A protein surface crowded with lysine and arginine poses a double problem for a binder. Each of these side chains ends in a positive charge that is comfortable in water, yet carries that charge on a flexible, largely nonpolar stalk, and a partner has to accommodate both parts. The site considered here is such a surface, mostly helical, on the periplasmic divalent cation tolerance protein from Elusimicrobiota.

The target sequence, which may be one domain of the protein, is: MNFLTVFVTVPNLKTANKITDIVLKNKLCACVSVLKNADSYYWWKNKITRSREALLIMKTSRKNFRKLEKQIKDVHPYEVPEIVSFKIDKASKDYLNWIKKYAG

The starting design is a minibinder of 92 residues: GLEELRRQLREVERRLEGLYQQLNAFDRIMTRLEQQVDAYRASGEHGKAAAVARELAAAEAREEPVLRQVDYLADIDSYLTRRIKRLEKALQ

Here is the predicted structure of the unmutated complex.
């Protein structure tokens, strides 16, 4: 089975909390870690823009990714939100079983 | 038109539901096989553990095209959803 770490960038903690609540209650991921006070620098309309954002880090299964993505897009204020996944190459068997139990 | 897009979206979502049912079935099979591998290894029956591990690998390979179909249809679902939203807004 394939498991993923998913990064989601949000503009504020209100959005972070809303996304966290929905994805956990619907068992679309096993956990959400919120990293507050990120300074995001990015290209926007041919200028480098700075925003204070938060980063959500989630653990889930590959089969859940598209349901997870759809639920996040539904509440995310951006038209094209950053939702990027990374395959978990190695983790302990117990840790992967835990993800499967709660996102599964 | 808008009604045709809605019909297409319902069809895509119906197909996704069927694929998710298949993924859930794979999940149950692979969970059982994983437990069997663990039990045979714990009892020292390494030959039997290896045979079940091959069955598990085969199930994973059979699941892969289903996961790819979900990815394909999810992209279509996203496109249709956005297109419908734009048309509904334009009709306000």
């Amino acid at each position: 089975m394939n498991f993923l770490t998913v990064f989601v960038t949000v503009p504020n903690l209100k959005t972070a909390n809303k996304i966290t609540d929905i994805v956990l209650k619907n068992k679309l991921c096993a956990c959400v870690s919120v990293l507050k006070n990120a300074d995001s620098y990015y290209w926007w309309k041919n200028k480098i823009t700075r925003s204070r954002e938060a980063l959500l880090i989630m653990k889930t299964s590959r089969k859940n990714f598209r349901k997870l993505e759809k639920q996040i897009k539904d509440v995310h204020p951006y038209e094209v939100p950053e939702i990027v996944s990374f395959k978990i190459d190695k983790a302990s068997k117990d840790y992967l079983n835990w993800i499967k139990k709660y996102a599964g | 038109g808008l009604e045709e897009l809605r019909r297409q979206l319902r069809e895509v979502e119906r197909r996704l539901e069927g694929l998710y049912q298949q993924l859930n079935a794979f999940d149950r099979i692979m969970t059982r096989l994983e437990q069997q591998v663990d039990a045979y290894r714990a009892s020292g029956e390494h030959g039997k553990a290896a045979a079940v591990a091959r069955e598990l690998a085969a199930a994973e390979a059979r699941e892969e095209p289903v996961l790819r179909q979900v990815d394909y249809l999810a992209d279509i679902d996203s496109y249709l959803t956005r297109r419908i939203k734009r048309l509904e807004k334009a009709l306000q």

All structures and binding outcomes described here are computed predictions, not measurements.

Two binder helices face the site. On helix 1, Glu13, Asp27, Glu34 and Asp38 form salt bridges with target Lys70, Lys63, Lys100 and Lys93, respectively, while Tyr20 and Leu23 rest against target Lys67 and Lys63. On helix 2, Glu64 pairs with target Arg62, Asp77 pairs with target Lys70, and Leu67 lies against target Arg62 and Lys63. Binder Val70, Asp71, Ala74 and Asp75 gather around target Arg66. Each design is made from the running best, initially this starting design, and compared with it.

The design A74G/S78A scores below the start. Binder Ala74 rests its methyl group on target Arg66, which glycine hardly reaches, while position 78 only grazes target Lys73 as either serine or alanine. Lost packing and the weak helix propensity of glycine are plausible causes, though the two edits are not tested separately.

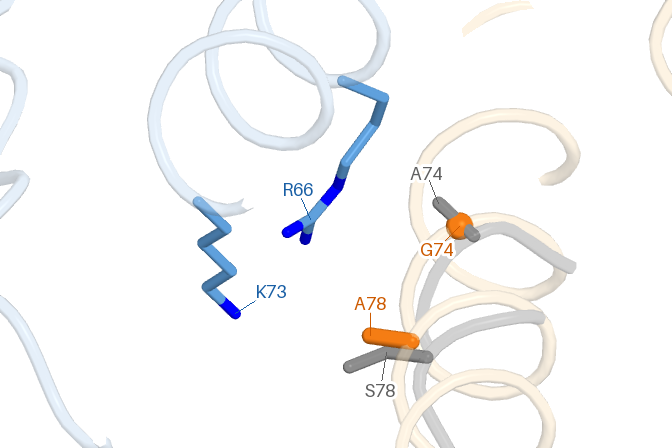
A74G/S78A beside target Arg66 and Lys73, with old side chains in gray, new ones in orange and target residues in blue. The close-ups each come from a single predicted structure, whose polar contacts are dashed; the description keeps to bonds found in a majority of the models.

L67F/S78Q is expected to enhance affinity and becomes the running best. Binder Phe67 lies against target Arg62 and Lys63 as leucine did, but offers their stalks a broader, flatter surface. Gln78, longer than serine, hydrogen bonds to target Glu69 and Lys73. Elsewhere, binder Asp27 gains packing against target Met1, and Glu34 gains a hydrogen bond to that residue's backbone. Either edit could supply the gain, and both are carried forward.

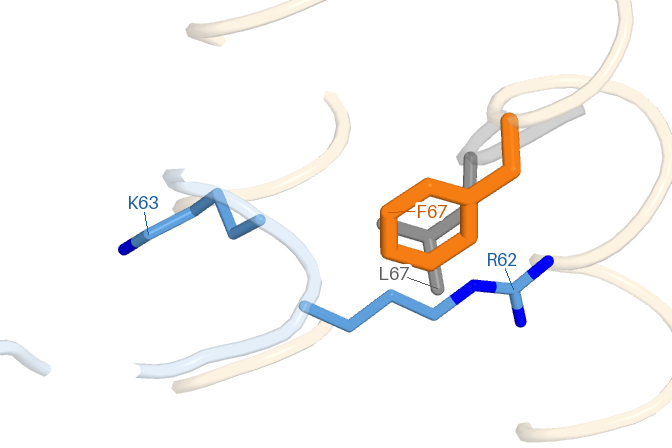
L67F with target Arg62 and Lys63.

D27L/E34R gives a predicted loss. Binder Asp27 had paired with target Lys63, and Glu34 had bonded to the backbone of target Met1. The binder now adopts a different pose, with Leu27 against target Glu82 and Val84, and Arg34 bonded to the backbone of target Ile83. Removing two acids and adding a base probably makes helix 1 a poorer match for the original, positive site.

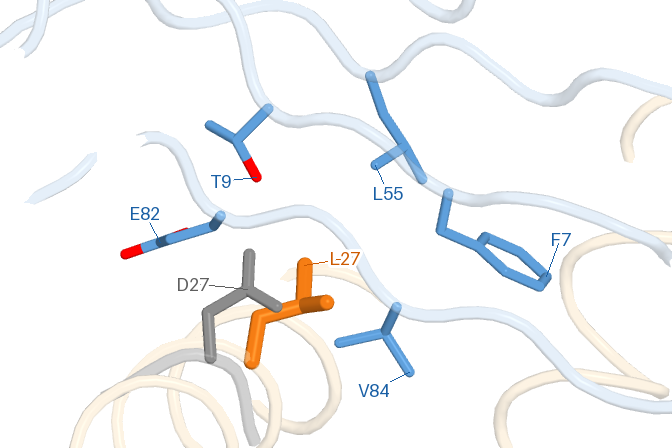
D27L with target Phe7, Thr9, Leu55, Glu82 and Val84, the old binder superimposed on the new pose.

With E13K/F67W, the design scores far below the running best. No reliable arrangement of the complex emerges, so only the old contacts can guide an explanation. Binder Glu13 had formed a salt bridge with target Lys70, which a lysine would tend to repel. Tryptophan may also be too bulky for the place that Phe67 occupies against target Arg62 and Lys63.

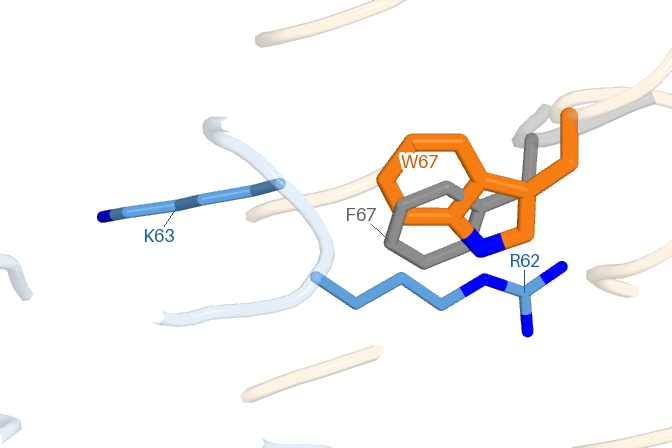
F67W with target Arg62 and Lys63.

Y20D/D38E is expected to reduce affinity. Binder Asp20 trades the tyrosine's packing against target Lys67 for salt bridges with target Arg66 and Lys67, and Glu38 keeps the bridge to target Lys93. Binder Leu16 also comes to rest on target Arg66, but Asp71 and Asp75 lose their bridges to it. The new acid may be drawing the arginine away from helix 2, so that new salt bridges come at the price of existing ones.

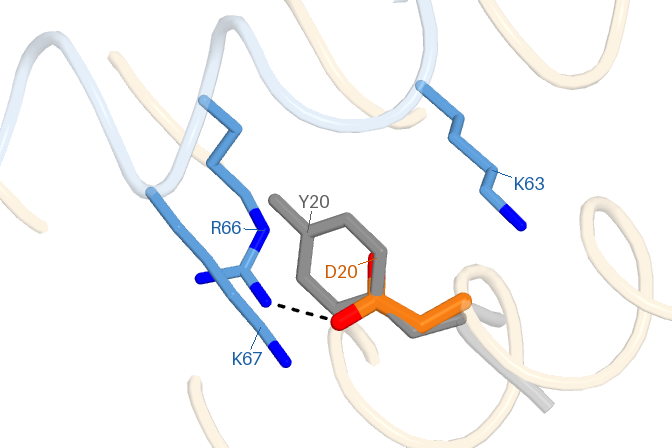
Y20D with target Lys63, Arg66 and Lys67.

For Y20Q/L23E the result is a large predicted loss, and the binder cannot be placed with confidence. Its Tyr20 and Leu23 had lain against target Lys67 and Lys63. Glutamine and glutamate could in principle meet the charged tips of these lysines, but they offer less nonpolar surface to the stalks, which may matter more here.

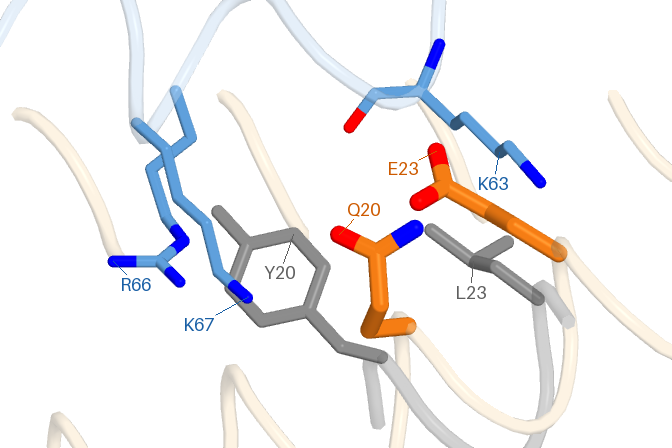
Y20Q/L23E near target Lys63, Arg66 and Lys67.

The design L23E/E60Y scores far below the running best. Binder Glu23 still lies against target Lys63 but forms no salt bridge with it, and Tyr60 settles onto target Met1, which Glu60 only brushed. Binder Asp75 loses its bridge to target Arg66. These modest changes do not fully explain so large a drop, although a carboxylate partly shielded from water without a partner at position 23 could be costly.

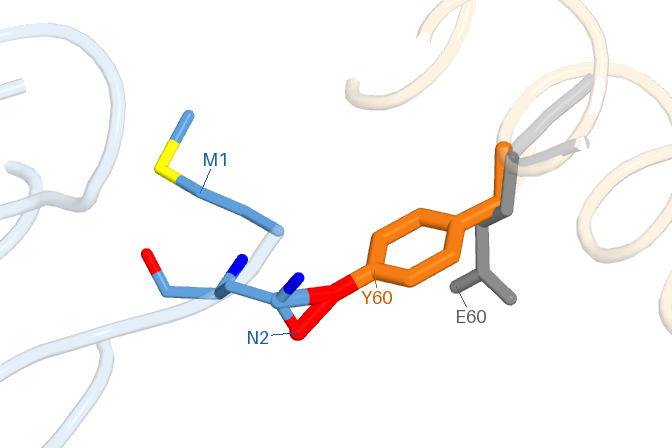
E60Y with target Met1 and Asn2.

Y20E/F67D is expected to reduce affinity sharply, and it yields no dependable pose. The binder gives up the ring of Tyr20, against target Lys67, and that of Phe67, against target Arg62 and Lys63. Both replacements are opposite in charge to those partners, which suggests that charge complementarity cannot stand in for the lost packing.

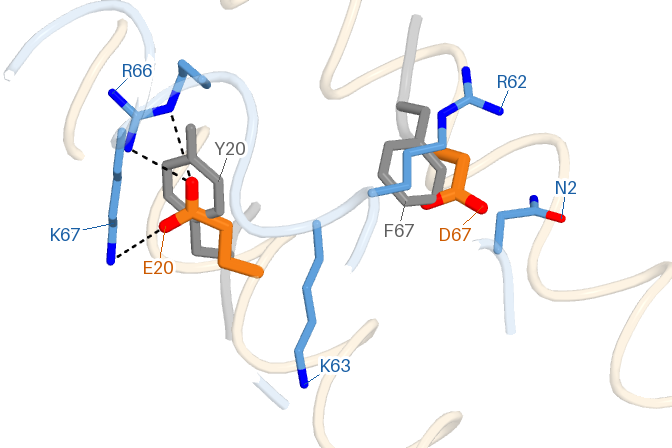
Y20E/F67D with target Asn2, Arg62, Lys63, Arg66 and Lys67.

M30E/A59V brings a predicted gain, and both edits join the running best. Binder Met30 had no persistent target contact in the previous running best, and Glu30 only skims target Met1. Position 59 makes no lasting contact as alanine or valine. The contacts therefore do not explain the result; longer-range attraction between the added acid and the basic site is one possibility.

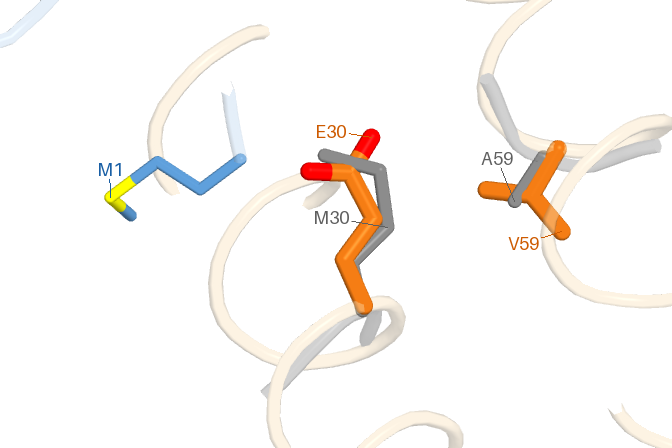
M30E/A59V with target Met1.

A large predicted loss follows from E30F/F67E, with no trustworthy placement of the binder. Its Glu30 had little direct contact to lose, whereas Phe67 had covered target Arg62 and Lys63. Glutamate at 67 may suit this nonpolar role no better than aspartate, but the simultaneous edit at 30 prevents a clean assignment.

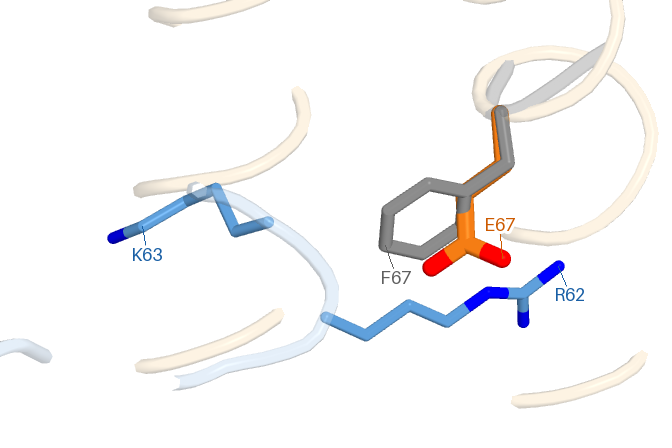
F67E with target Arg62 and Lys63, the variant superimposed on the earlier design's pose.

R28K/T31N scores about level with the running best and is not carried forward. Binder position 28 has no stable contact with either basic side chain. Asn31 hydrogen bonds to target Lys100 and lies against it, just as Thr31 does, so either small polar residue appears to serve.

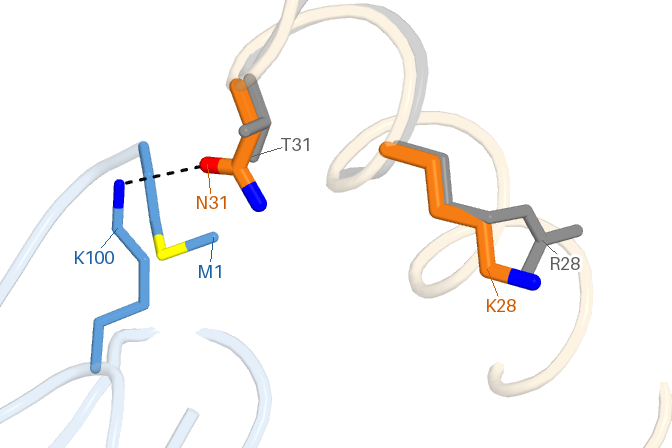
R28K/T31N with target Met1 and Lys100.

D77F/Q78M is expected to reduce affinity. Binder Phe77 leans on target Lys70 where aspartate had formed a salt bridge, and Met78 touches target Glu69 and Lys70 where glutamine had hydrogen bonded to Glu69 and Lys73. The bridges from binder Glu13 to target Lys70 and from binder Lys85 to target Asp74 also disappear. This end of the interface seems to favor a polar network over nonpolar contact.

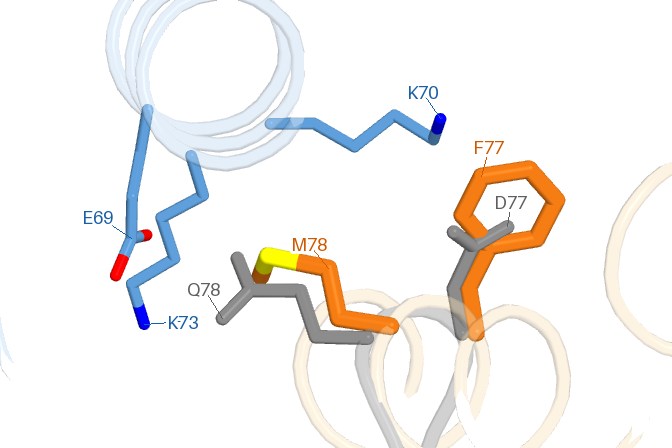
D77F/Q78M with target Glu69, Lys70 and Lys73.

The design A74Q/D75W scores far below the running best, and its pose is uncertain. Both edits alter the surroundings of target Arg66, where binder Ala74 supplied close packing and Asp75 a salt bridge. Two larger side chains probably crowd the arginine while depriving it of a countercharge.

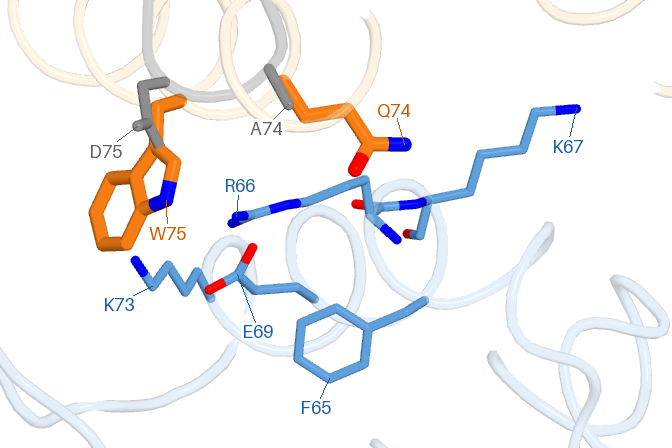
A74Q/D75W overlaid on the earlier design's pose, with target Phe65, Arg66, Lys67, Glu69 and Lys73.

D38R/V70K produces a large predicted loss, again without a well-defined complex. Binder Asp38 had paired with target Lys93, and binder Val70 had rested against target Arg66. In the old pose each edit would put a positive charge beside another, making repulsion a likely explanation.

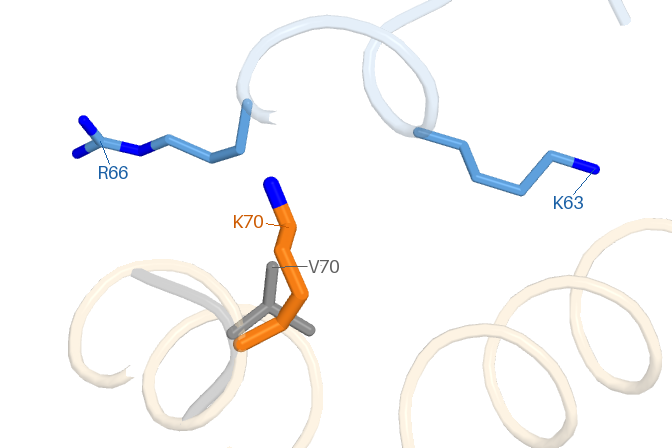
V70K overlaid on the earlier design's pose, with target Lys63 and Arg66.

With D27W/F67W, affinity is expected to fall steeply, and no reliable pose is found. Binder Asp27 had touched target Met1 and formed a salt bridge with target Lys63, while Phe67 lay against that same lysine and target Arg62. The indole rings cannot replace the charge and may overfill the space around the lysine.

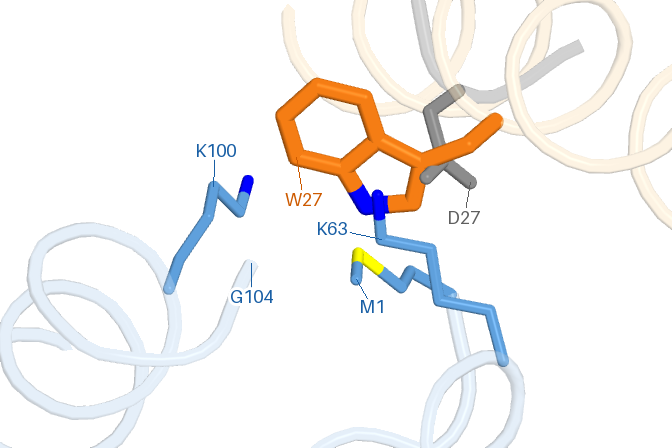
D27W with target Met1, Lys63, Lys100 and Gly104.

E30F/R82Y scores far below the running best. Binder Phe30 lacks even the faint contact of Glu30 with target Met1, and position 82 only grazes target Glu79 before and after. The pose shifts, however, and binder Glu34 loses its hydrogen bond to the backbone of target Met1. The edited residues' own contacts explain little, so the effect may be indirect.

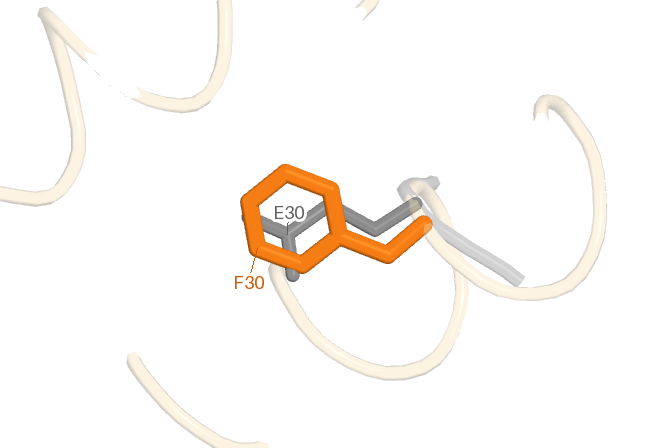
E30F, with the old binder superimposed on the new pose and no target residue near enough to draw.

Y20W/D75Q leads to a large predicted loss. Binder Trp20 keeps the tyrosine's contact with target Lys67, but Gln75 makes no lasting contact where aspartate had bridged to target Arg66. A new salt bridge from binder Glu17 to target Lys67 and a hydrogen bond from binder Thr81 to target Lys70 do not compensate. The missing charge at 75 is the more evident suspect, although the tryptophan may contribute.

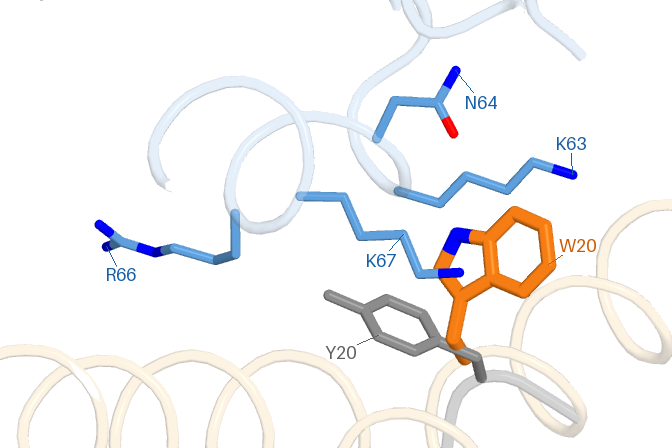
Y20W with target Lys63, Asn64, Arg66 and Lys67.

E60A/E64W is expected to reduce affinity. Binder Ala60 gives up a marginal contact with target Met1, and Trp64 lies against target Arg62 in place of the glutamate's salt bridge. Binder Glu34 again loses its bond to the backbone of target Met1. With Phe67 already packed against the arginine, a countercharge at 64 is plausibly worth more than another ring.

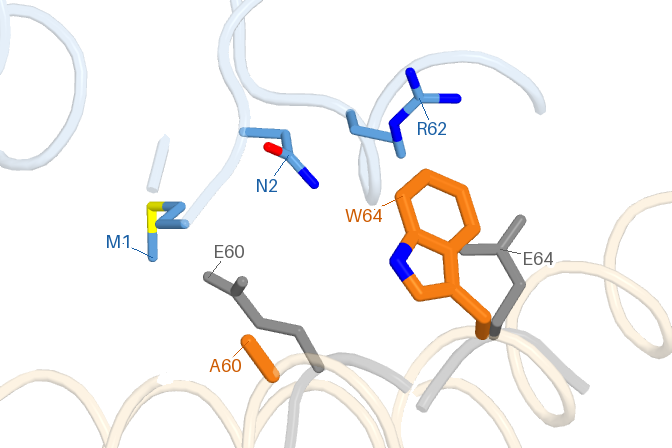
E60A/E64W with target Met1, Asn2 and Arg62.

The design F67D/A74G scores far below the running best and cannot be confidently positioned. It removes the binder's ring against target Arg62 and Lys63 along with its methyl group against target Arg66. Each edit has already appeared in a predicted loss, and together they probably strip too much packing surface from helix 2.

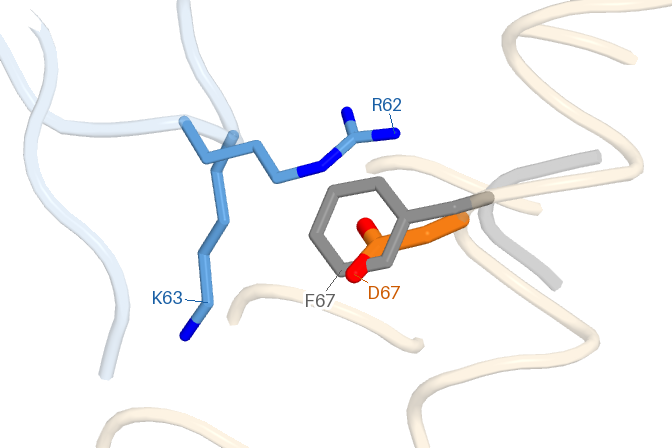
F67D with target Arg62 and Lys63.

The best design overall carries M30E/A59V/L67F/S78Q. It scores far above the start, and its interface is predicted with confidence.

Its sequence is: GLEELRRQLREVERRLEGLYQQLNAFDRIETRLEQQVDAYRASGEHGKAAAVARELAAVEAREEPVFRQVDYLADIDQYLTRRIKRLEKALQ

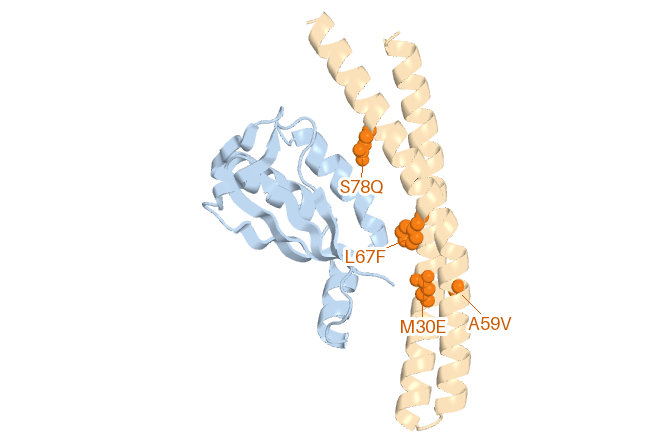
The whole final complex, with the target in pale blue, the binder in pale orange and the side chains that differ from the start as orange spheres.

The predictions favor a binder that meets the charged tips of this site with acids and their stalks with nonpolar surface. Because the edits come in pairs, the preference at any one position remains an inference. The packing comes from binder Phe67 against target Arg62 and Lys63, Tyr20 and Leu23 against target Lys67 and Lys63, and the compact Val70 and Ala74 against target Arg66. Around these, the favored binder has acids at 71 and 75 for target Arg66, at 64 for target Arg62, at 27 for target Lys63, at 13 and 77 for target Lys70, and at 38 for target Lys93. Hydrogen bonds come from glutamine at 78, a small polar residue at 31, Asn24 and Glu34, while binder Lys85 pairs with target Asp74.

The predictions disfavor exchanging these roles: acids at the packing positions 20, 23 and 67, or nonpolar and neutral side chains in place of the bridging acids. They also weigh against positive charges facing the target's basic residues, glycine or a long side chain at 74, tryptophan at 67 and phenylalanine at 30. What this target appears to want is a close-fitting nonpolar contact along its lysines and arginines, with carboxylates placed where their charged ends can reach.